# An antibody Fv against an EthD family reductase

The target was an EthD family reductase from Alkalihalobacterium.

Target sequence: MAKLLVVYDQPTNKEGFDAHYFGTHIPLAEKLPNVKSVQANRVLGVQNSDLNPYLVVQIEFDNMEELNQNMGSPQGKELTADGKNLMEFISKPPTIMIVD

Starting Fv, with heavy (HC) and light (LC) chains each numbered sequentially: VH: EVQLLESGGDLIQPGGSLRLSCAASGVTISNYMMSWVRQAPGKGLEWVSIIFPFGSTSYADSVKGRFTISRDNSKNTLYLQMHSLRAEDTAVYYCARYKFPFSLDVWGKGTTVTVSS VL: DIVMTQSPSFLSASVGDRVTITCRASQGISDRLAWYQQKPGKAPKLLIQAASTLHSGVPSRFSGSGSGTEFTLTISSLQPEDFATYYCQQFRRLPWTFGQGTKVEIK

The predicted pose of the binder on its target:
């Protein structure tokens, strides 16, 4: 089991972020091959941290080999490239973690 | 098949309030961006508002502060609450679903709002 | 707001004619544009999404082209059922504005 955990901070332009994220980014993520699941959750609260997160996304794969193959695929590259389009609406790139 | 059906349109005086409903079937509307679009008699289409899957909203400047989009996920129904209605709000109101890439692919039949003295 | 301007606003044509409708955006919108057909008393119907992708069930005589600021809807051989009003819509930035419409009438 391997997961990409992607954390977006509060957007500088929330309406633009939501429109692009739900209108383009999520549909591209749903095209990923051999993905076990994709989940996106809005952050409702934070404790014990200076972080100001807005959205947490989990992409689940069967294992690290599937994760690496997926991210190298045409669909994975298209999704990563679309991350640059989101930069119009956020002040810094999302935090990306790989977890079990 | 996905179907959207609007209701609640009526004849109302300026300053009045009205709530439109859009009942959906064949789709879980909380998974999609859902929008209201209106068309005044003999005029073009005007985007009115949108609700996102997580419940955030946006509005055209012409209705901001007077209209509220919402949904009831248990009833799979979209709403447009309208207050402080003006003559220029007279229109057929459609609900519509956003579908990637870049379309409103499903529209309801429309419901008519007439604001007249 | 991104202003969408259609031309012509009105056009008169005969069955079998090739019809071209233009939509111009006030700023670049890449391919984030849809075309709709609307007949009197009916809801709009999606024809083209993403500037050039034909929606399922739409006849192949309809086609779309363009990117950036200029877009074209073409009907290669006009049929009696194509007399309607056509709208473009941009999805680059909220509010998702429409063009003013192009009414296609029988000559």
């Amino acid at each position: 089991m391997a997961k990409l955990l992607v954390v977006y901070d509060q957007p500088t332009n929330k309406e633009g972020f939501d429109a692009h994220y739900f209108g383009t980014h999520i549909p591209l993520a749903e095209k990923l091959p051999n993905v076990k699941s994709v989940q996106a959750n809005r952050v409702l609260g934070v404790q014990n941290s200076d972080l100001n997160p807005y959205l947490v996304v989990q992409i689940e794969f069967d294992n690290m080999e599937e994760l690496n193959q997926n991210m190298g695929s045409p669909q994975g590259k298209e999704l990563t490239a679309d991350g640059k389009n989101l930069m119009e609406f956020i002040s810094k790139p999302p935090t990306i973690m790989i977890v079990d | 098949e996905v179907q959207l059906l609007e209701s609640g349109g009526d004849l109302i005086q300026p300053g009045g309030s009205l709530r439109l409903s859009c009942a959906a079937s064949g789709v879980t509307i909380s998974n999609y961006m859902m929008s209201w679009v209106r068309q005044a008699p003999g005029k073009g289409l005007e985007w009115v508002s949108i609700i996102f899957p997580f419940g955030s909203t946006s509005y055209a400047d012409s209705v901001k502060g007077r209209f509220t989009i919402s949904r009831d996920n248990s009833k799979n129904t979209l709403y447009l609450q309208m207050h402080s209605l003006r003559a220029e709000d007279t229109a057929v109101y459609y609900c519509a679903r956003y579908k990637f890439p870049f379309s409103l692919d499903v529209w309801g039949k429309g419901t008519t709002v007439t604001v007249s003295s | 707001d991104i202003v969408m301007t259609q031309s012509p606003s009105f056009l008169s044509a005969s069955v079998g004619d090739r019809v071209t409708i233009t939509c111009r955006a006030s700023q670049g919108i890449s391919d984030r544009l849809a075309w709709y057909q609307q007949k009197p008393g009916k809801a709009p119907k999606l024809l083209i999404q993403a500037a050039s992708t034909l929606h399922s069930g739409v006849p192949s005589r309809f086609s779309g082209s363009g990117s950036g600021t200029e877009f074209t809807l073409t009907i290669s051989s006009l049929q009696p059922e194509d007399f309607a009003t056509y709208y473009c819509q941009q999805f680059r930035r909220l509010p998702w504005t429409f063009g003013q419409g192009t009414k296609v009438e029988i000559k």

All structures and changes in binding described here were computed, and none was checked by experiment.

## CDR-L3 and the CDR-H2 contact with F22

With LC R32A and LC R93Y, the model suggested, the Fv might well bind the target more avidly than the starting design. In CDR-L1, alanine gave up a hydrogen bond to target H20. In CDR-L3, tyrosine replaced a salt bridge to target E88 with a hydrogen bond and packed against E88 and F89. This added packing may have outweighed the losses, although neither mutation was tested alone. The mutant became the reference.

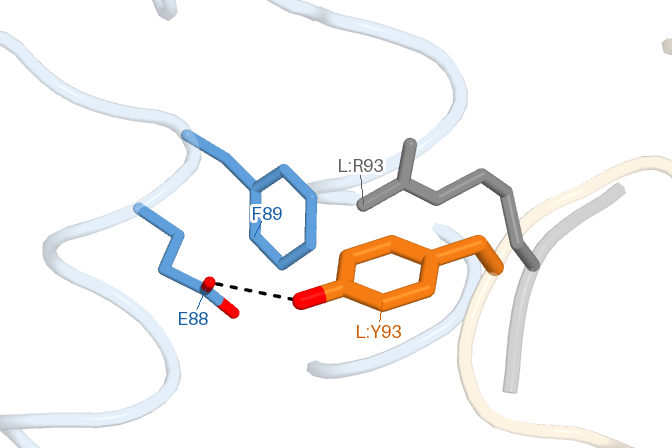
LC R93Y beside target E88 and F89, with the old side chain gray, the new one orange and target residues blue. The close-ups each come from a single predicted structure, whose polar contacts are dashed; the text counts only contacts that most of the models share.

In the HC F52K mutant, predicted recognition of the target was far poorer than in the reference. The CDR-H2 phenylalanine had rested on target D18, A19 and F22, and with lysine no reliable complex could be modelled. A flexible, charged chain was probably a poor substitute for a ring on this helical surface, even with an aspartate nearby.

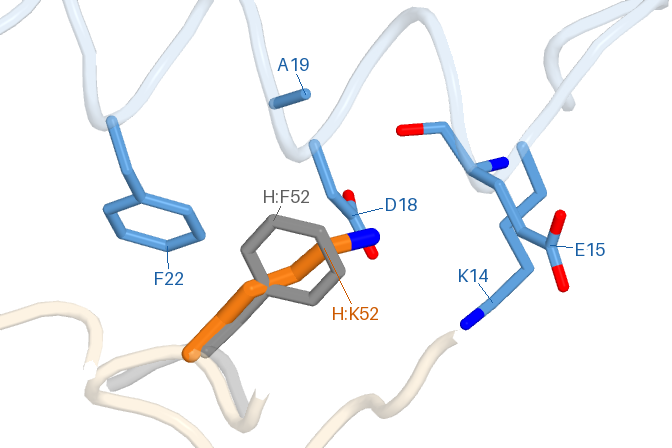
HC F52K laid onto the reference pose, near target E15, D18, A19 and F22.

For LC L94F, the predicted binding outlook was strongly negative. Leucine and phenylalanine at this CDR-L3 position both lay against target E15 and A19, so the contacts did not explain the drop. The larger, stiffer ring may have fitted less comfortably.

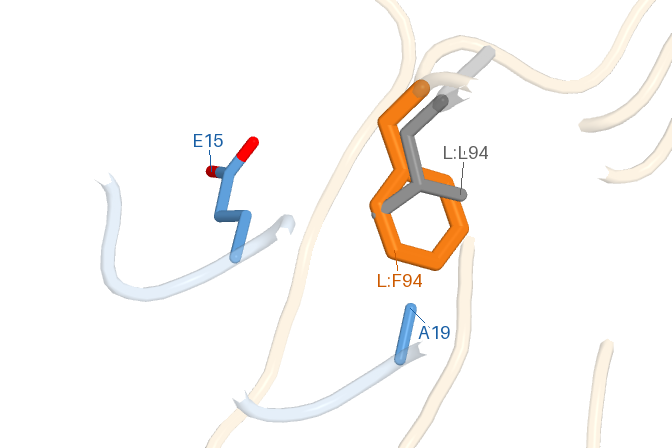
LC L94F beside target E15 and A19.

## The CDR-H3 ring and the surrounding loops

The Fv with HC F100L and LC R92A was predicted to underperform the reference by a wide margin. HC F100, in CDR-H3, had covered target T24, P27 and L28, while LC R92, in CDR-L3, had formed a salt bridge with target E88. The mutant had no dependable docking arrangement. Either the smaller hydrophobic surface or the missing charge could have been responsible.

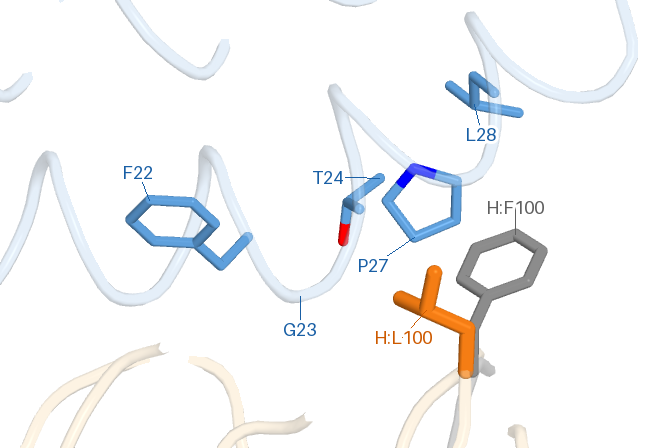
HC F100L laid onto the reference pose, near target T24, P27 and L28.

For the mutant carrying HC F54Y and HC S58K, both in CDR-H2, computed association was heavily disfavored relative to the reference. HC F54 had packed against target F22, A40, R42 and L55, with a backbone hydrogen bond to R42. HC S58 had hydrogen-bonded to target E15. The model could not place the mutant with confidence. The added hydroxyl may have suited its largely nonpolar surroundings poorly, or lysine may have been too long to replace serine.

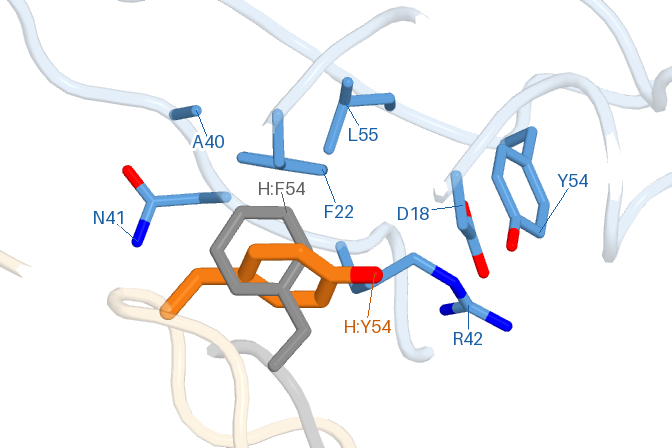
HC F54Y near target F22, A40, R42 and L55.

HC M33L and LC R92H were evaluated together, and the prediction was very unfavorable. In CDR-H1, leucine still touched target F22, as methionine had. Histidine, shorter than arginine and mostly uncharged, lost the salt bridge to target E88 and found no stable partner. That was the visible loss, although a cost from leucine's branched shape could not be excluded.

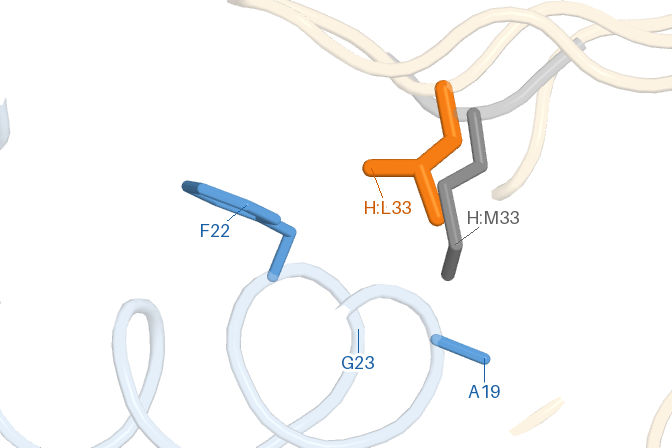
HC M33L beside target A19, F22 and G23.

With HC F100Y and LC R92N, the Fv was expected to bind much less avidly than the reference. Tyrosine kept target T24 and P27 but no longer packed on L28, and neutral asparagine made no lasting contact in place of the E88 salt bridge. Keeping an aromatic ring was thus not enough in this pairing.

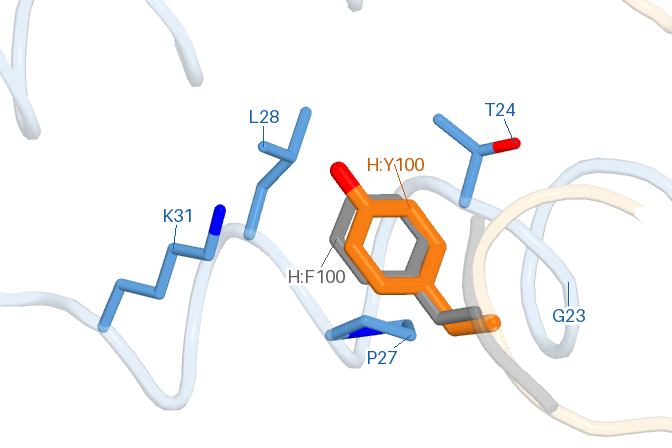
HC F100Y near target T24, P27 and L28.

In the mutant with HC F100V and LC Y93K, modelled recognition fell far below that of the reference, and the binding pose was uncertain. Valine was probably too short to span target T24, P27 and L28. Lysine offered a charge complementary to target E88, but lacked the ring that had lain against E88 and F89.

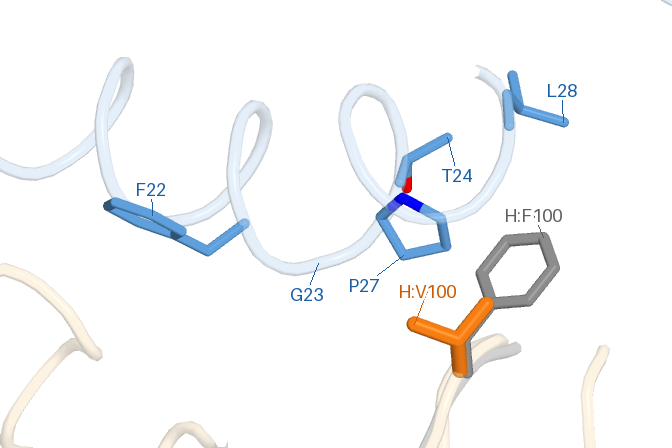
HC F100V laid onto the reference pose, near target T24, P27 and L28.

The computed outlook for HC F54M with HC F100L was sharply negative. Both replacements were hydrophobic, but they removed the rings facing target F22 and L55 in one patch and P27 and L28 in the other, and no convincing complex emerged. Because HC F100L had already appeared in another poorly ranked mutant, this result said little about methionine itself.

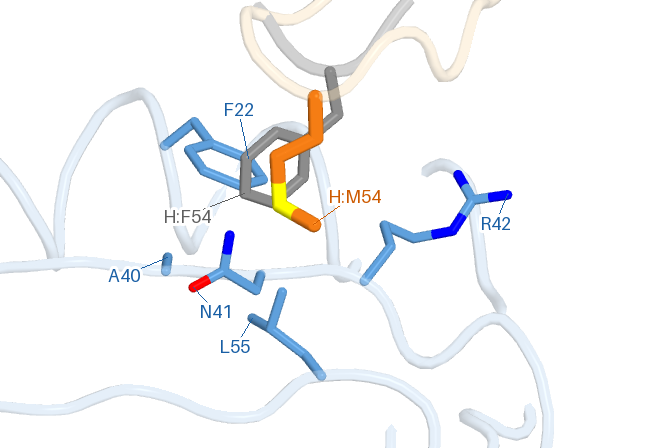
HC F54M near target F22, A40, R42 and L55.

## CDR-H2 and the target's strands

The Fv with HC F54I alone was predicted to outbind the reference. Isoleucine kept the packing on target F22, A40 and L55 but lost the contacts with R42, including the backbone hydrogen bond. Meanwhile, HC M33 gained contact with target G23. The compact, branched side chain may have let the neighboring loops settle against the helix. The position evidently did not need a ring, and this mutant became the reference.

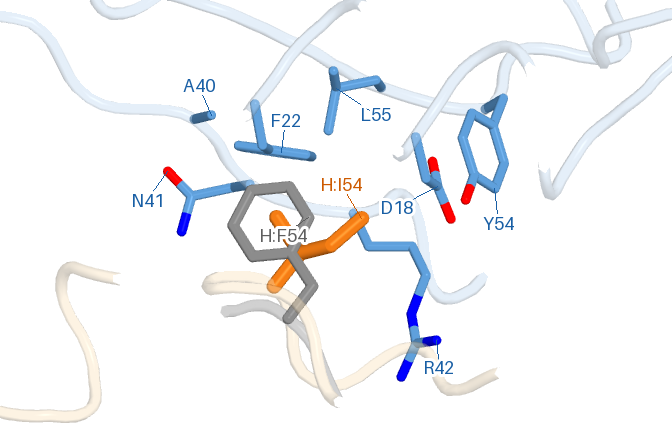
HC F54I near target F22, A40, R42 and L55.

With HC S56T and HC F102Y added, predicted association was favored over the reference. In CDR-H2, threonine preserved serine's hydrogen bond to target D18 and added packing on R42, presumably through its methyl group. In CDR-H3, phenylalanine had only grazed target T24, whereas tyrosine hydrogen-bonded to it. Either small addition could have supplied the gain, and both were carried into the new reference.

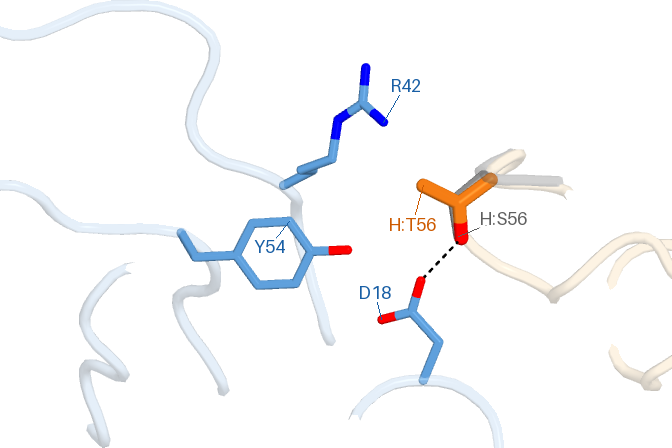
HC S56T beside target D18, R42 and Y54.

## The target's helices, from D18 to E88

HC T56Y and HC F100A were assessed as a pair, and the computed verdict was highly unfavorable. No trustworthy pose was found. Tyrosine was probably too long to reproduce threonine's contacts with target D18 and R42, while alanine removed nearly all of the side chain that had covered target T24, P27 and L28.

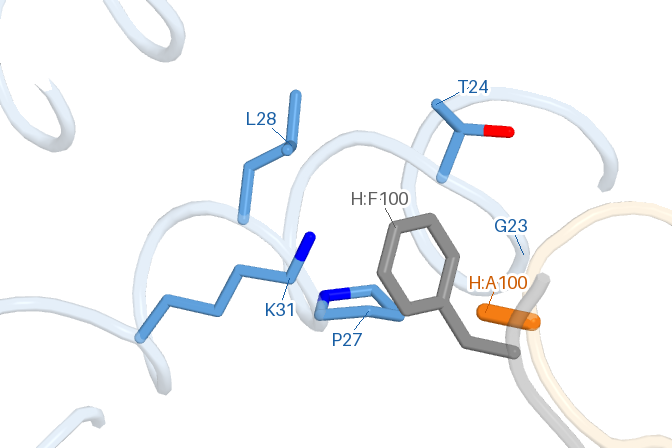
HC F100A near target T24, P27 and L28.

With HC M33F and LC R92Y, predicted binding was far weaker than in the reference, and the Fv could not be docked reliably. A rigid ring may have crowded target F22 and G23, where flexible methionine had fitted. At LC 92, tyrosine could not supply the positive charge that had paired with target E88.

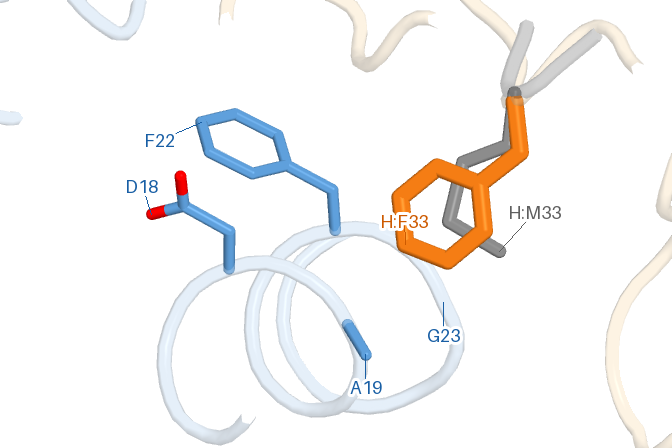
HC M33F near target A19, F22 and G23.

In the mutant with HC Y98R and HC F100L, both in CDR-H3, predicted recognition was much poorer than in the reference. HC Y98 had lain against target G23 and hydrogen-bonded to its backbone, which glycine leaves accessible. Arginine may have been unable to copy that fit, but HC F100L again confounded the comparison, and no clear pose was available to inspect.

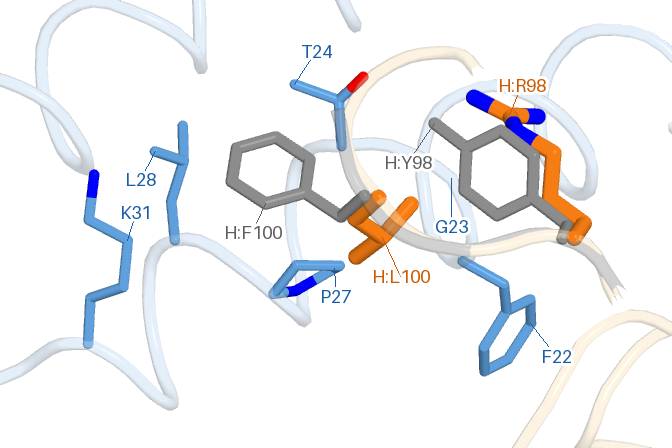
HC F100L and HC Y98R laid onto the reference pose, near target G23, T24, P27 and L28.

For HC Y102R with LC Y93R, the predicted outlook was negative, though less severely so. HC R102 lost the hydrogen bond to target T24 and scarcely reached it. LC R93 restored the original salt bridge with target E88 but gave up the packing on E88 and F89, and LC L94 lost contact with target E15. The regained charge pair apparently did not repay these losses, and the reference stood.

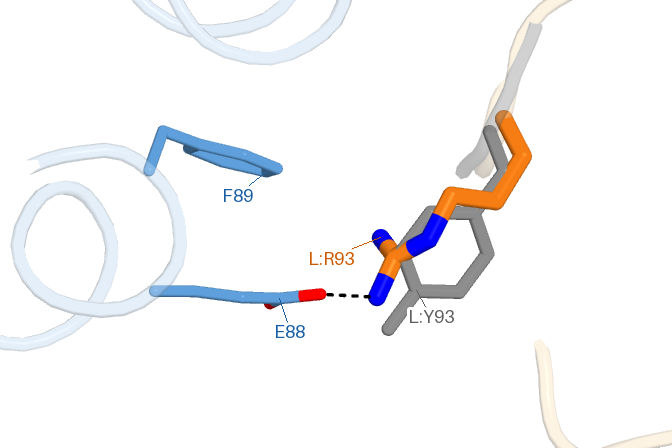
LC Y93R beside target E88 and F89.

## The interface as a whole

The best design carried LC R32A, LC R93Y, HC F54I, HC S56T and HC F102Y. It had a confidently modelled interface and was predicted to bind far better than the starting Fv.

Final sequence: VH: EVQLLESGGDLIQPGGSLRLSCAASGVTISNYMMSWVRQAPGKGLEWVSIIFPIGTTSYADSVKGRFTISRDNSKNTLYLQMHSLRAEDTAVYYCARYKFPYSLDVWGKGTTVTVSS VL: DIVMTQSPSFLSASVGDRVTITCRASQGISDALAWYQQKPGKAPKLLIQAASTLHSGVPSRFSGSGSGTEFTLTISSLQPEDFATYYCQQFRYLPWTFGQGTKVEIK

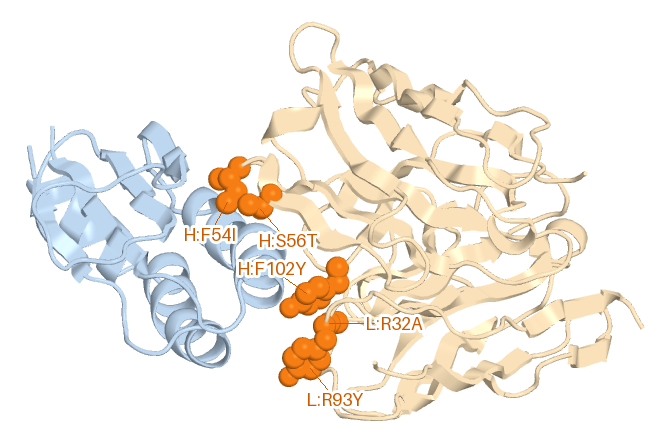
The final complex, with the target pale blue, the Fv pale orange and side chains that differ from the start as orange spheres.

The predictions favored a hydrophobic core around target F22, made of methionine at HC 33, phenylalanine at HC 52, proline at HC 53 and a compact isoleucine at HC 54. Along the same helical surface, the best design kept HC Y98 on target G23, HC F100 across T24, P27 and L28, and LC L94 against E15 and A19.

Around this core, the favored side chains bore hydroxyls: HC S58 for target E15, HC T56 for D18 and HC Y102 for T24. Target E88 was best served by arginine at LC 92 together with tyrosine at LC 93, which also covered F89.

The clearest changes to avoid were lysine at HC 52 and phenylalanine at LC 94, each strongly disfavored on its own. Every mutant that replaced HC F100 or LC R92 also ranked far lower, though always alongside another mutation. Overall, the predictions favored keeping those residues and making modest changes that added packing or a hydrogen bond, rather than introducing more positive charge.